Nanobody edits against an actinomycete RiboL-PSP-HEPN domain protein

The surface this nanobody covers on its target, a RiboL-PSP-HEPN domain-containing protein from Actinomycetes, is built from two helical stretches and both ends of the chain. The helices mix acidic and nonpolar side chains, and the C-terminal tail is rich in proline. All structures here are computed models, and every statement about binding is a prediction drawn from them rather than a measurement.

Target sequence: MSTKLAAYEDFVNSTAELNLLLAVRPQSPLVPRADEAIQLENAVHRACLVLLVAHFEGFAKGALSEYVDEVCAVRPPARKVPPAFLELFTRDRIQEIASLPPGVDRVHRTRRLFTAFSALWDQERTIDPQVISSKILARQMTSLKPDVLRESFALIGIDDIIDSATLHLQDSGLSVRVDIKLEEIVNKRNLIAHGDYSVKPTSTDLEDYVKFFMAVGNAFSLCVVRAIEEACTLRPPV

Starting nanobody sequence: DVQLQESGGGLVQAGGSLRLSCAASGSIFSNASVGWWRQAPGKEREFVARIGVRGAILLADSVKGRFTISIDSAENTLALQMNRLKPEDTAVYYCFAYNGGHYWGQGTQVTVSS

Backbone model:
């Protein structure tokens, strides 16, 4: 009976694909030389690392999108969401208008800004789903670097998602600095993506990384569920 | 408009169990954030549990490990399974559903005797 995001369940399910890939064994006569068998194993392990990091990135963006989907469904008063969340969508619209050439289309969109988006800043008005977007929010998360994650999740009211995850892992008996280990794994993925074949994660490394990302993902999930509760749990009237 | 109706309340001894149900007059539970509030005598309303629109589950700390929230899609009902009940769980329990509109039921009394 744990508190979980749907995005986290999807991430956990995605790790089953890695188990299938790790079960691939070279068979004679298809891989007749020992050096080719080693090369295949290393290639599979590099692919697993890249896939694992990609799945976690999809989870983190999915968690942000799940927050927006809940806000859109519930339509809470604007005072229930962080000001930075509201500012993001207003800023995005201003930037879009500023990129248009002068003319009728720019004038028309400017009018809509003041008629549709200004209500977003009335703290008692309910959120209009037409002026917020899970895609715009998820796009702010440009990488899995710790500072990018901190900034992205701050938009939904989470002060320091990396510190929260580190504390959660400590409470679970895993004494790991999330910022340090996350950067290490992501840097290895980036090296592989740029063709650095010297990166050779072992099956033991990959098991450790799966455990790490599942624990961090659970911590992130708990934080986001709390953020959703803060925004979307509305007291019944008398 | 949507109408919500709770059932399953009653008197139970401490350590016992109850299952509350909430029926809706429409198919609201498939696209709504749904859950339970409670109000004990002389106290403010307290959040109990929620299922988000994408299935995220939140339980209040006071009920974690004892209460389970679920949706029965076939019967279009929201359920709250309450186990290991304590006297402090005595309250009127209200279901809610938020799908752009904000709906609450009339409540059902749960009384836990020592």
């Amino acid at each position: 009976m744990s508190t979980k995001l749907a995005a986290y369940e999807d991430f956990v399910n995605s790790t089953a694909e890695l188990n299938l890939l790790l079960a691939v064994r070279p068979q004679s006569p298809l891989v007749p030389r020992a050096d080719e068998a080693i090369q295949l194993e290393n290639a599979v392990h590099r692919a697993c690392l890249v896939l694992l990091v990609a799945h976690f990135e999809g989870f983190a963006k999915g968690a942000l999108s799940e927050y927006v989907d809940e806000v859109c469904a519930v339509r809470p008063p604007a005072r229930k969401v962080p000001p930075a969340f509201l500012e993001l969508f207003t800023r995005d619209r201003i930037q879009e208008i500023a990129s248009l050439p002068p003319g009728v289309d720019r004038v028309h969109r400017t009018r809509r800004l003041f008629t549709a988006f200004s209500a977003l800043w009335d703290q008692e008005r309910t959120i209009d789903p037409q002026v917020i977007s899970s895609k715009i929010l998820a796009r702010q998360m440009t990488s899995l670097k710790p500072d990018v994650l901190r900034e992205s999740f701050a938009l939904i009211g989470i002060d320091d998602i990396i510190d929260s995850a580190t504390l959660h892992l400590q409470d679970s008996g895993l004494s790991v600095r999330v910022d340090i280990k996350l950067e290490e794994i992501v840097n290895k993925r980036n090296l592989i993506a740029h063709g650095d074949y010297s990166v050779k994660p072992t099956s033991t490394d990959l098991e450790d990384y799966v455990k790490f990302f599942m624990a961090v993902g659970n911590a992130f999930s708990l934080c986001v569920v709390r953020a959703i509760e803060e925004a979307c749990t509305l007291r019944p009237p008398v | 408009d949507v109408q919500l109706q709770e059932s399953g309340g009653g008197l139970v001894q401490a350590g016992g169990s109850l299952r509350l149900s909430c029926a809706a007059s429409g198919s609201i539970f498939s696209n709504a954030s749904v859950g339970w509030w409670r109000q004990a005598p002389g106290k403010e309303r307290e959040f109990v549990a929620r299922i988000g629109v994408r299935g995220a589950i939140l339980l209040a700390d006071s009920v974690k490990g004892r209460f389970t929230i679920s949706i029965d899609s076939a019967e279009n009902t929201l359920a709250l399974q309450m186990n290991r009940l304590k006297p402090e769980d005595t309250a009127v329990y209200y279901c809610f559903a938020y799908n752009g509109g904000h709906y609450w039921g009339q409540g059902t009394q749960v009384t836990v005797s020592s």

Residues are numbered sequentially along each chain, not by an antibody scheme. At the start, the nanobody's CDR2 lies against the target's helices and N-terminus, CDR3 meets target Ala73, Val74 and Leu234, and framework residues hold the tail. Each round makes one nanobody edit to the reference, meaning the best design so far.

Round 1 makes Arg54→Trp in CDR2, and predicted affinity decreases sharply. In the reference, the arginine lies against target Glu66 and Asp69 and forms a salt bridge with Asp69. The variant has no reliable modelled pose, so its contacts are unknown, but a bulky, neutral indole cannot supply that charge pairing. The arginine stays.

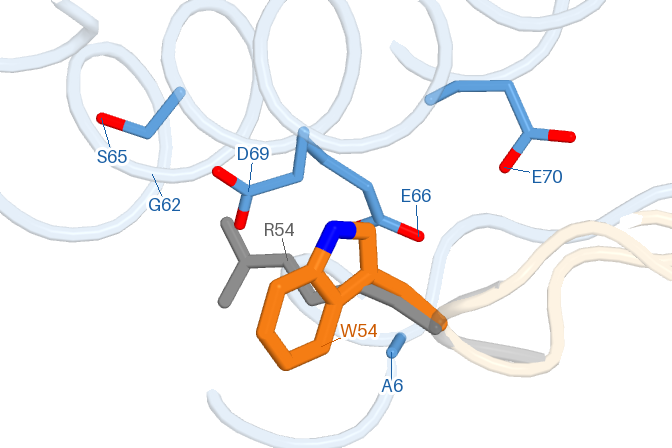
Arg54→Trp laid onto the reference pose near target Glu66 and Asp69, with the old side chain in gray, the new one in orange and target residues in blue. Each close-up shows one of several predicted models, with close polar atoms joined by dashes; the text counts only contacts that most of the models share.

In round 2, Leu58→Lys in CDR2 ranks far worse than the reference and is dropped. The leucine rests on target Val225 and Glu229, while the lysine variant cannot be placed with confidence. A nearby glutamate might seem to invite a positive charge, but the result suggests that nonpolar contact matters more here.

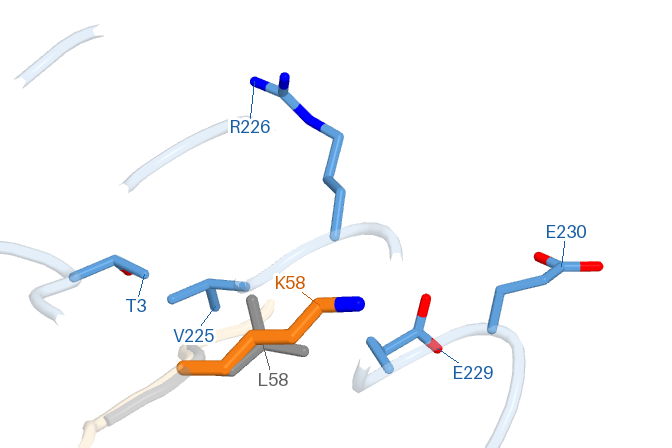
Leu58→Lys laid onto the reference pose, near target Thr3, Val225 and Glu229.

Tyr98→Arg, the CDR3 edit of round 3, is computed to be strongly unfavorable. The tyrosine covers target Val74 and Leu234 and hydrogen-bonds to the Leu234 backbone. With arginine, no dependable pose emerges, possibly because a charge is poorly tolerated on this hydrophobic patch. The reference is unchanged.

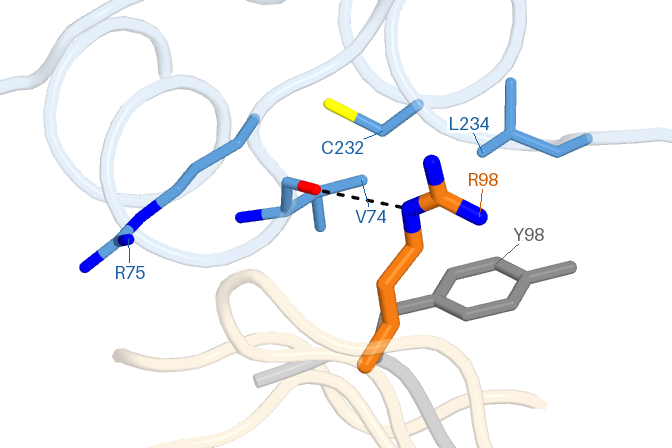
Tyr98→Arg with target Val74, Arg75, Cys232 and Leu234.

Round 4 introduces Ser30→Lys in CDR1, which scores above the reference. Neither side chain makes a steady contact with the target. Elsewhere, nanobody Arg54 trades some side-chain contact with target Asp69 for contact with Ser65. Added positive charge could suit an acidic surface from a distance, but the contacts do not explain the gain. Lys30 is carried forward.

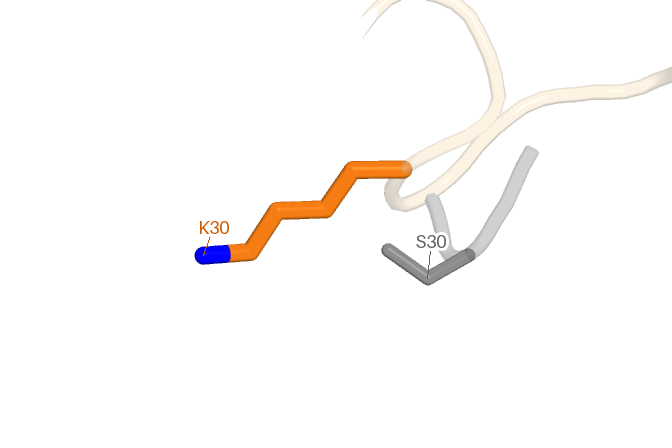
Ser30→Lys with the previous binder laid onto the new pose and no target residue close enough to draw.

With Ala56→Glu in CDR2, round 5 sees predicted affinity decrease steeply. The small alanine sits against target Leu5, and the glutamate variant has no trustworthy pose. A longer, negative side chain may both crowd that leucine and be repelled by the target's acidic helix. Ala56 is retained.

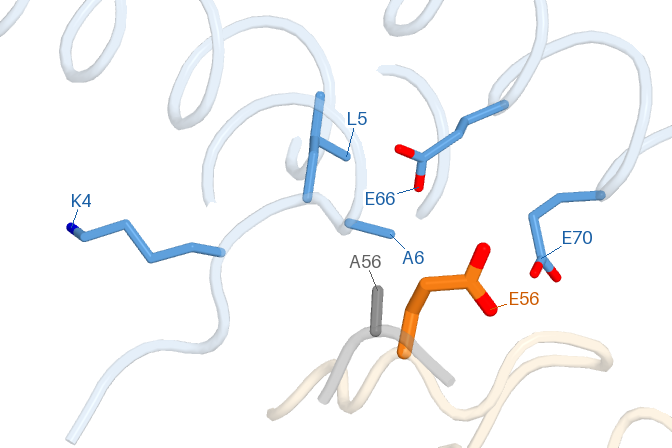
Ala56→Glu with target Lys4, Leu5, Ala6, Glu66 and Glu70.

Round 6 tries Leu58→Ile, and the design ranks better. The isoleucine touches the same target residues as the leucine does in the reference: Thr3, Val225 and Glu229. Nanobody Arg50 also gains contact with target Cys232. Branching closer to the backbone may give a better fit while preserving the nonpolar character that lysine lacks. This design becomes the reference.

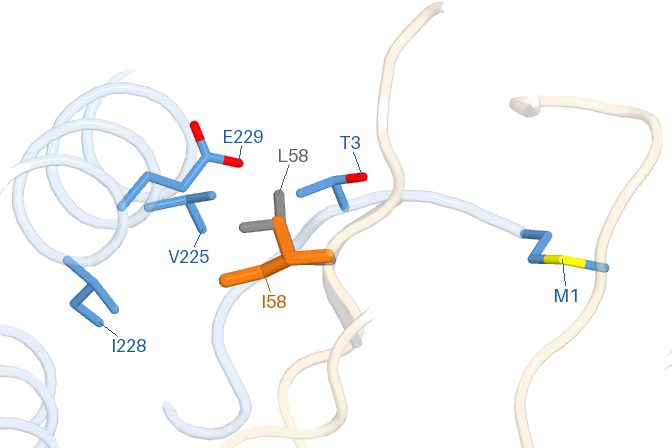
Leu58→Ile with target Met1, Thr3, Val225, Ile228 and Glu229.

In round 7, Ile58→Val leaves predicted affinity about level. The shorter valine still meets target Glu229 but no longer reaches Thr3 or Val225. Nanobody Arg50 loses its hydrogen bond to the target Cys232 backbone, while nanobody Trp104 picks up contact with target Arg235. The position appears to tolerate a smaller aliphatic residue, but with no gain, Ile58 stays.

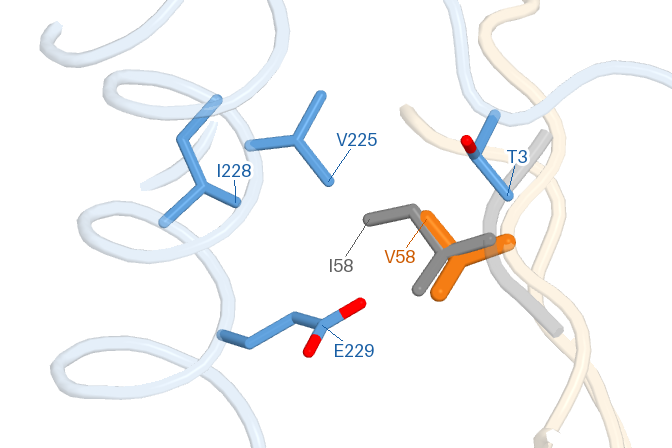
Ile58→Val with target Thr3, Val225, Ile228 and Glu229.

Arg54→Tyr in round 8 is predicted to destabilize the complex severely. The arginine's salt bridge to target Asp69 and its contact with Glu66 give way to a model too uncertain to read. Tyrosine can donate a hydrogen bond but, like tryptophan, is neutral and aromatic. Both results point to a need for positive charge or a flexible side chain here, and Arg54 remains.

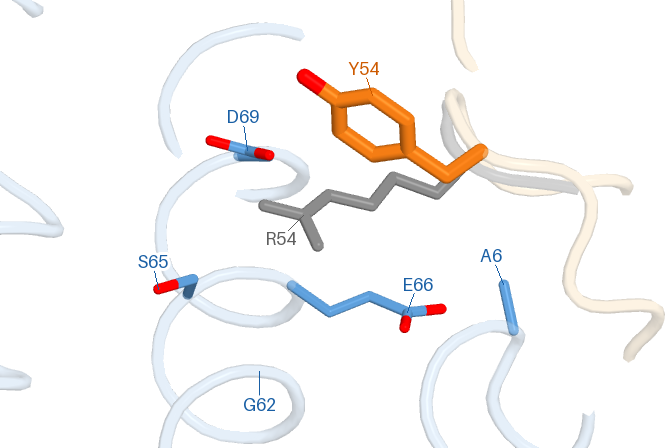
Arg54→Tyr laid onto the reference pose, near target Ser65, Glu66 and Asp69.

Round 9 makes Val53→His in CDR2, which scores far below the reference and is discarded. The valine nestles against target Asp69, Glu70 and Ala73, and its backbone hydrogen-bonds to Glu70. The histidine variant yields no credible pose. Its larger, polar ring may not fit where the loop runs so close to the helix.

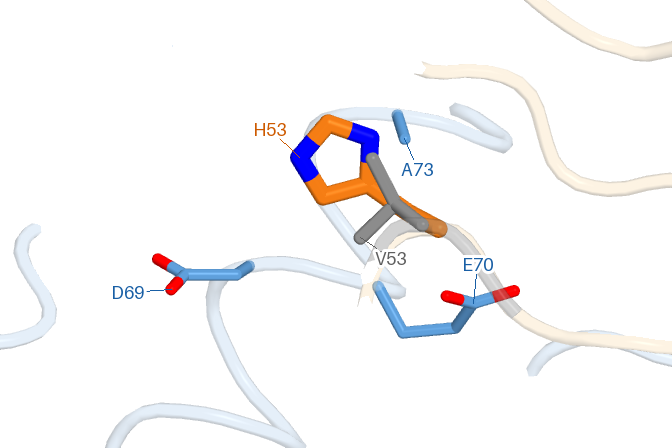
Val53→His with target Asp69, Glu70 and Ala73.

In round 10, Tyr98→Ile ranks worse, so the tyrosine is kept. Isoleucine retains contact with target Val74 but loses both the side-chain contact and the backbone hydrogen bond to Leu234. The salt bridge from nanobody Glu44 to target Arg235 also goes, as does the hydrogen bond from nanobody His102 to the Val74 backbone. New backbone hydrogen bonds from nanobody Ala56, Ile57 and Leu59 to target Glu66, Lys4 and Thr3, respectively, apparently do not compensate.

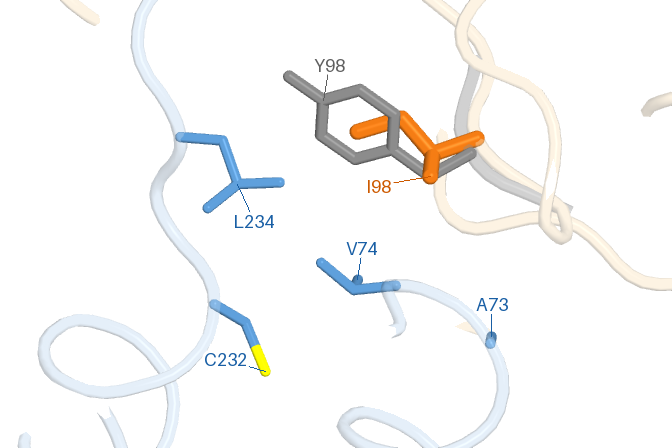
Tyr98→Ile with target Ala73, Val74, Cys232 and Leu234.

Round 11 brings Gly52→Leu in CDR2, and predicted affinity increases. The glycine only grazes target Glu70, whereas the leucine lies against both Glu70 and Ile228, probably filling an empty space between the helices. The gain comes even though nanobody Trp37, Phe47 and Val53 lose contact with target Leu234, Thr233 and Asp69, respectively. Leu52 joins Lys30 and Ile58 in the reference.

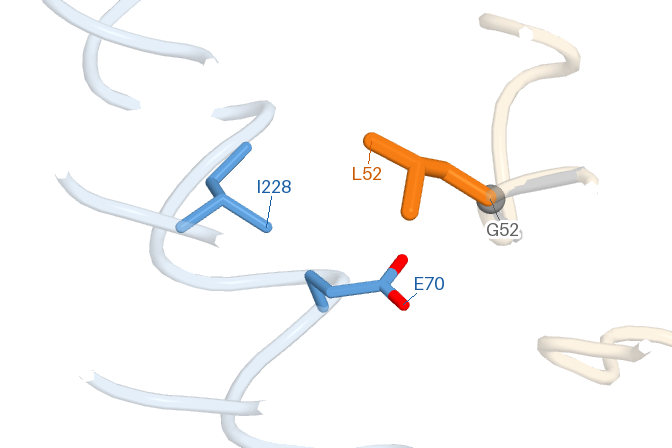
Gly52→Leu with target Glu70 and Ile228.

Ser33→Tyr in CDR1, tested in round 12, is computed to be highly unfavorable. The serine hydrogen-bonds to target Glu70. The tyrosine instead reaches target Val74 and Cys232 and hydrogen-bonds to Thr233. Nanobody Arg50 loses its salt bridge to Glu70 and its hydrogen bond to the Cys232 backbone, although nanobody Arg54 gains a backbone hydrogen bond to Glu70 and His102 gains contact with target Leu234. The large ring seems to disrupt a polar network worth more than the new contacts, and Ser33 stays.

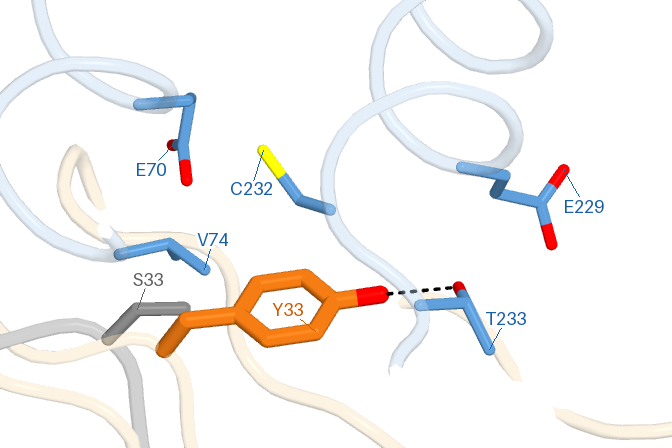
Ser33→Tyr with target Glu70, Val74, Cys232 and Thr233.

Round 13 makes Ile28→Val in CDR1, and the design ranks about the same. Neither residue touches the target consistently, so removing a methyl group plausibly matters little. The reference keeps Ile28.

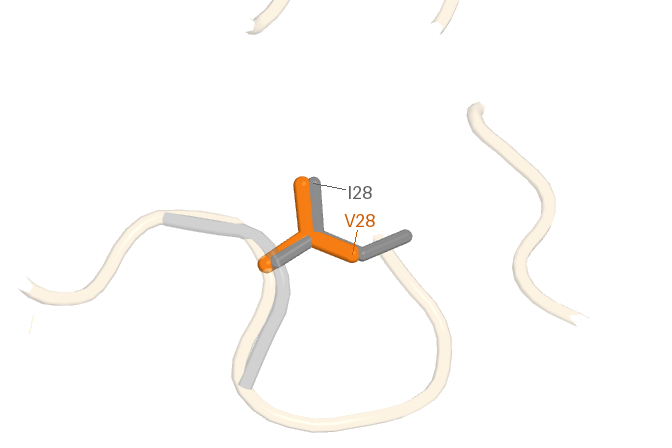
Ile28→Val, with no target residue near enough to draw.

In round 14, Tyr98→Ala scores on a par with the reference and is not adopted. Like isoleucine, alanine keeps contact with target Val74 and gives up Leu234. This time, however, nanobody Trp37 comes against Leu234 and hydrogen-bonds to its backbone, and nanobody Ile57 gains a backbone hydrogen bond to target Thr3. The tyrosine is therefore not essential in these models. A small residue may let Trp37 take over its role where isoleucine or arginine would not, although those edits were made on references without Leu52.

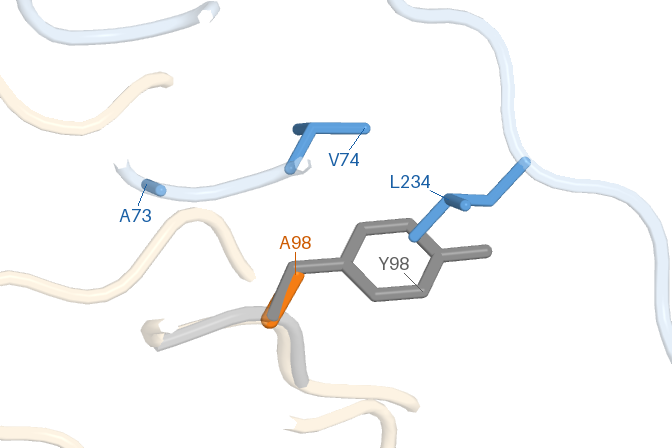
Tyr98→Ala with target Ala73, Val74 and Leu234.

Asn31→Gly in CDR1 is computed to be roughly neutral in round 15. Both residues merely brush target Ala73, which suggests that the asparagine side chain contributes little. The reference stays as it is.

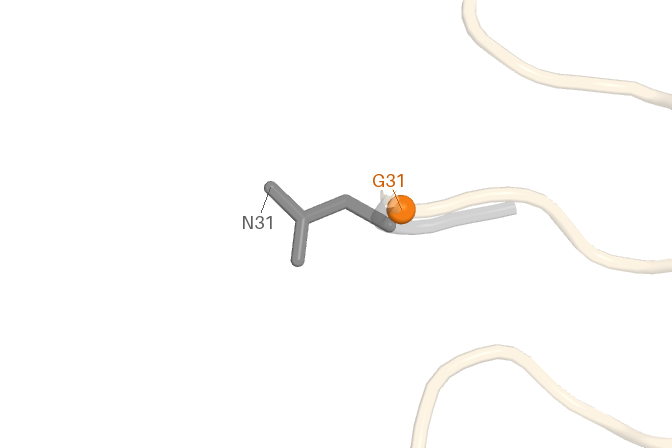
Asn31→Gly, with no target residue within drawing range.

The best design overall is the one from round 11, carrying Ser30→Lys, Gly52→Leu and Leu58→Ile. It ranks far better than the starting nanobody, and its interface is predicted with confidence.

Final nanobody sequence: DVQLQESGGGLVQAGGSLRLSCAASGSIFKNASVGWWRQAPGKEREFVARILVRGAIILADSVKGRFTISIDSAENTLALQMNRLKPEDTAVYYCFAYNGGHYWGQGTQVTVSS

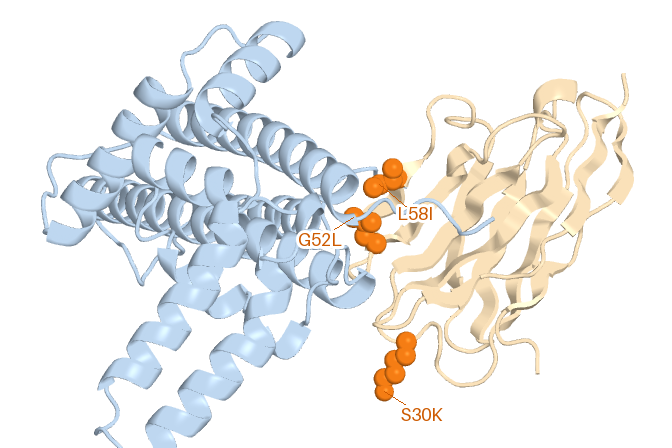
The whole final complex, with the target in pale blue, the nanobody in pale orange and the side chains that differ from the start as orange spheres.

Against this target, the predictions favor a binder that complements the acidic helix. Nanobody Arg54 pairs with target Asp69, while Arg50 and the small, polar Ser33 engage target Glu70. Around these, the models prefer aliphatic side chains of suitable size: leucine at nanobody position 52 against target Ile228, compact valine at 53, alanine at 56, and isoleucine or valine at 58 near target Glu229. Lysine at 30 is also favored, though without a direct contact to explain it.

The rest of the modelled interface holds the helix end and the tail. Nanobody Tyr98 covers target Val74 and Leu234, with alanine a comparable alternative, and nanobody Gly100 and His102 hydrogen-bond to the backbone of target Ala73 and Val74. Framework Trp37, Arg45 and Trp104 lie along the tail around target Pro236, though they were never varied. The predictions argue against aromatic rings at nanobody positions 33, 53 and 54, glutamate at 56, lysine at 58, and arginine or isoleucine at 98.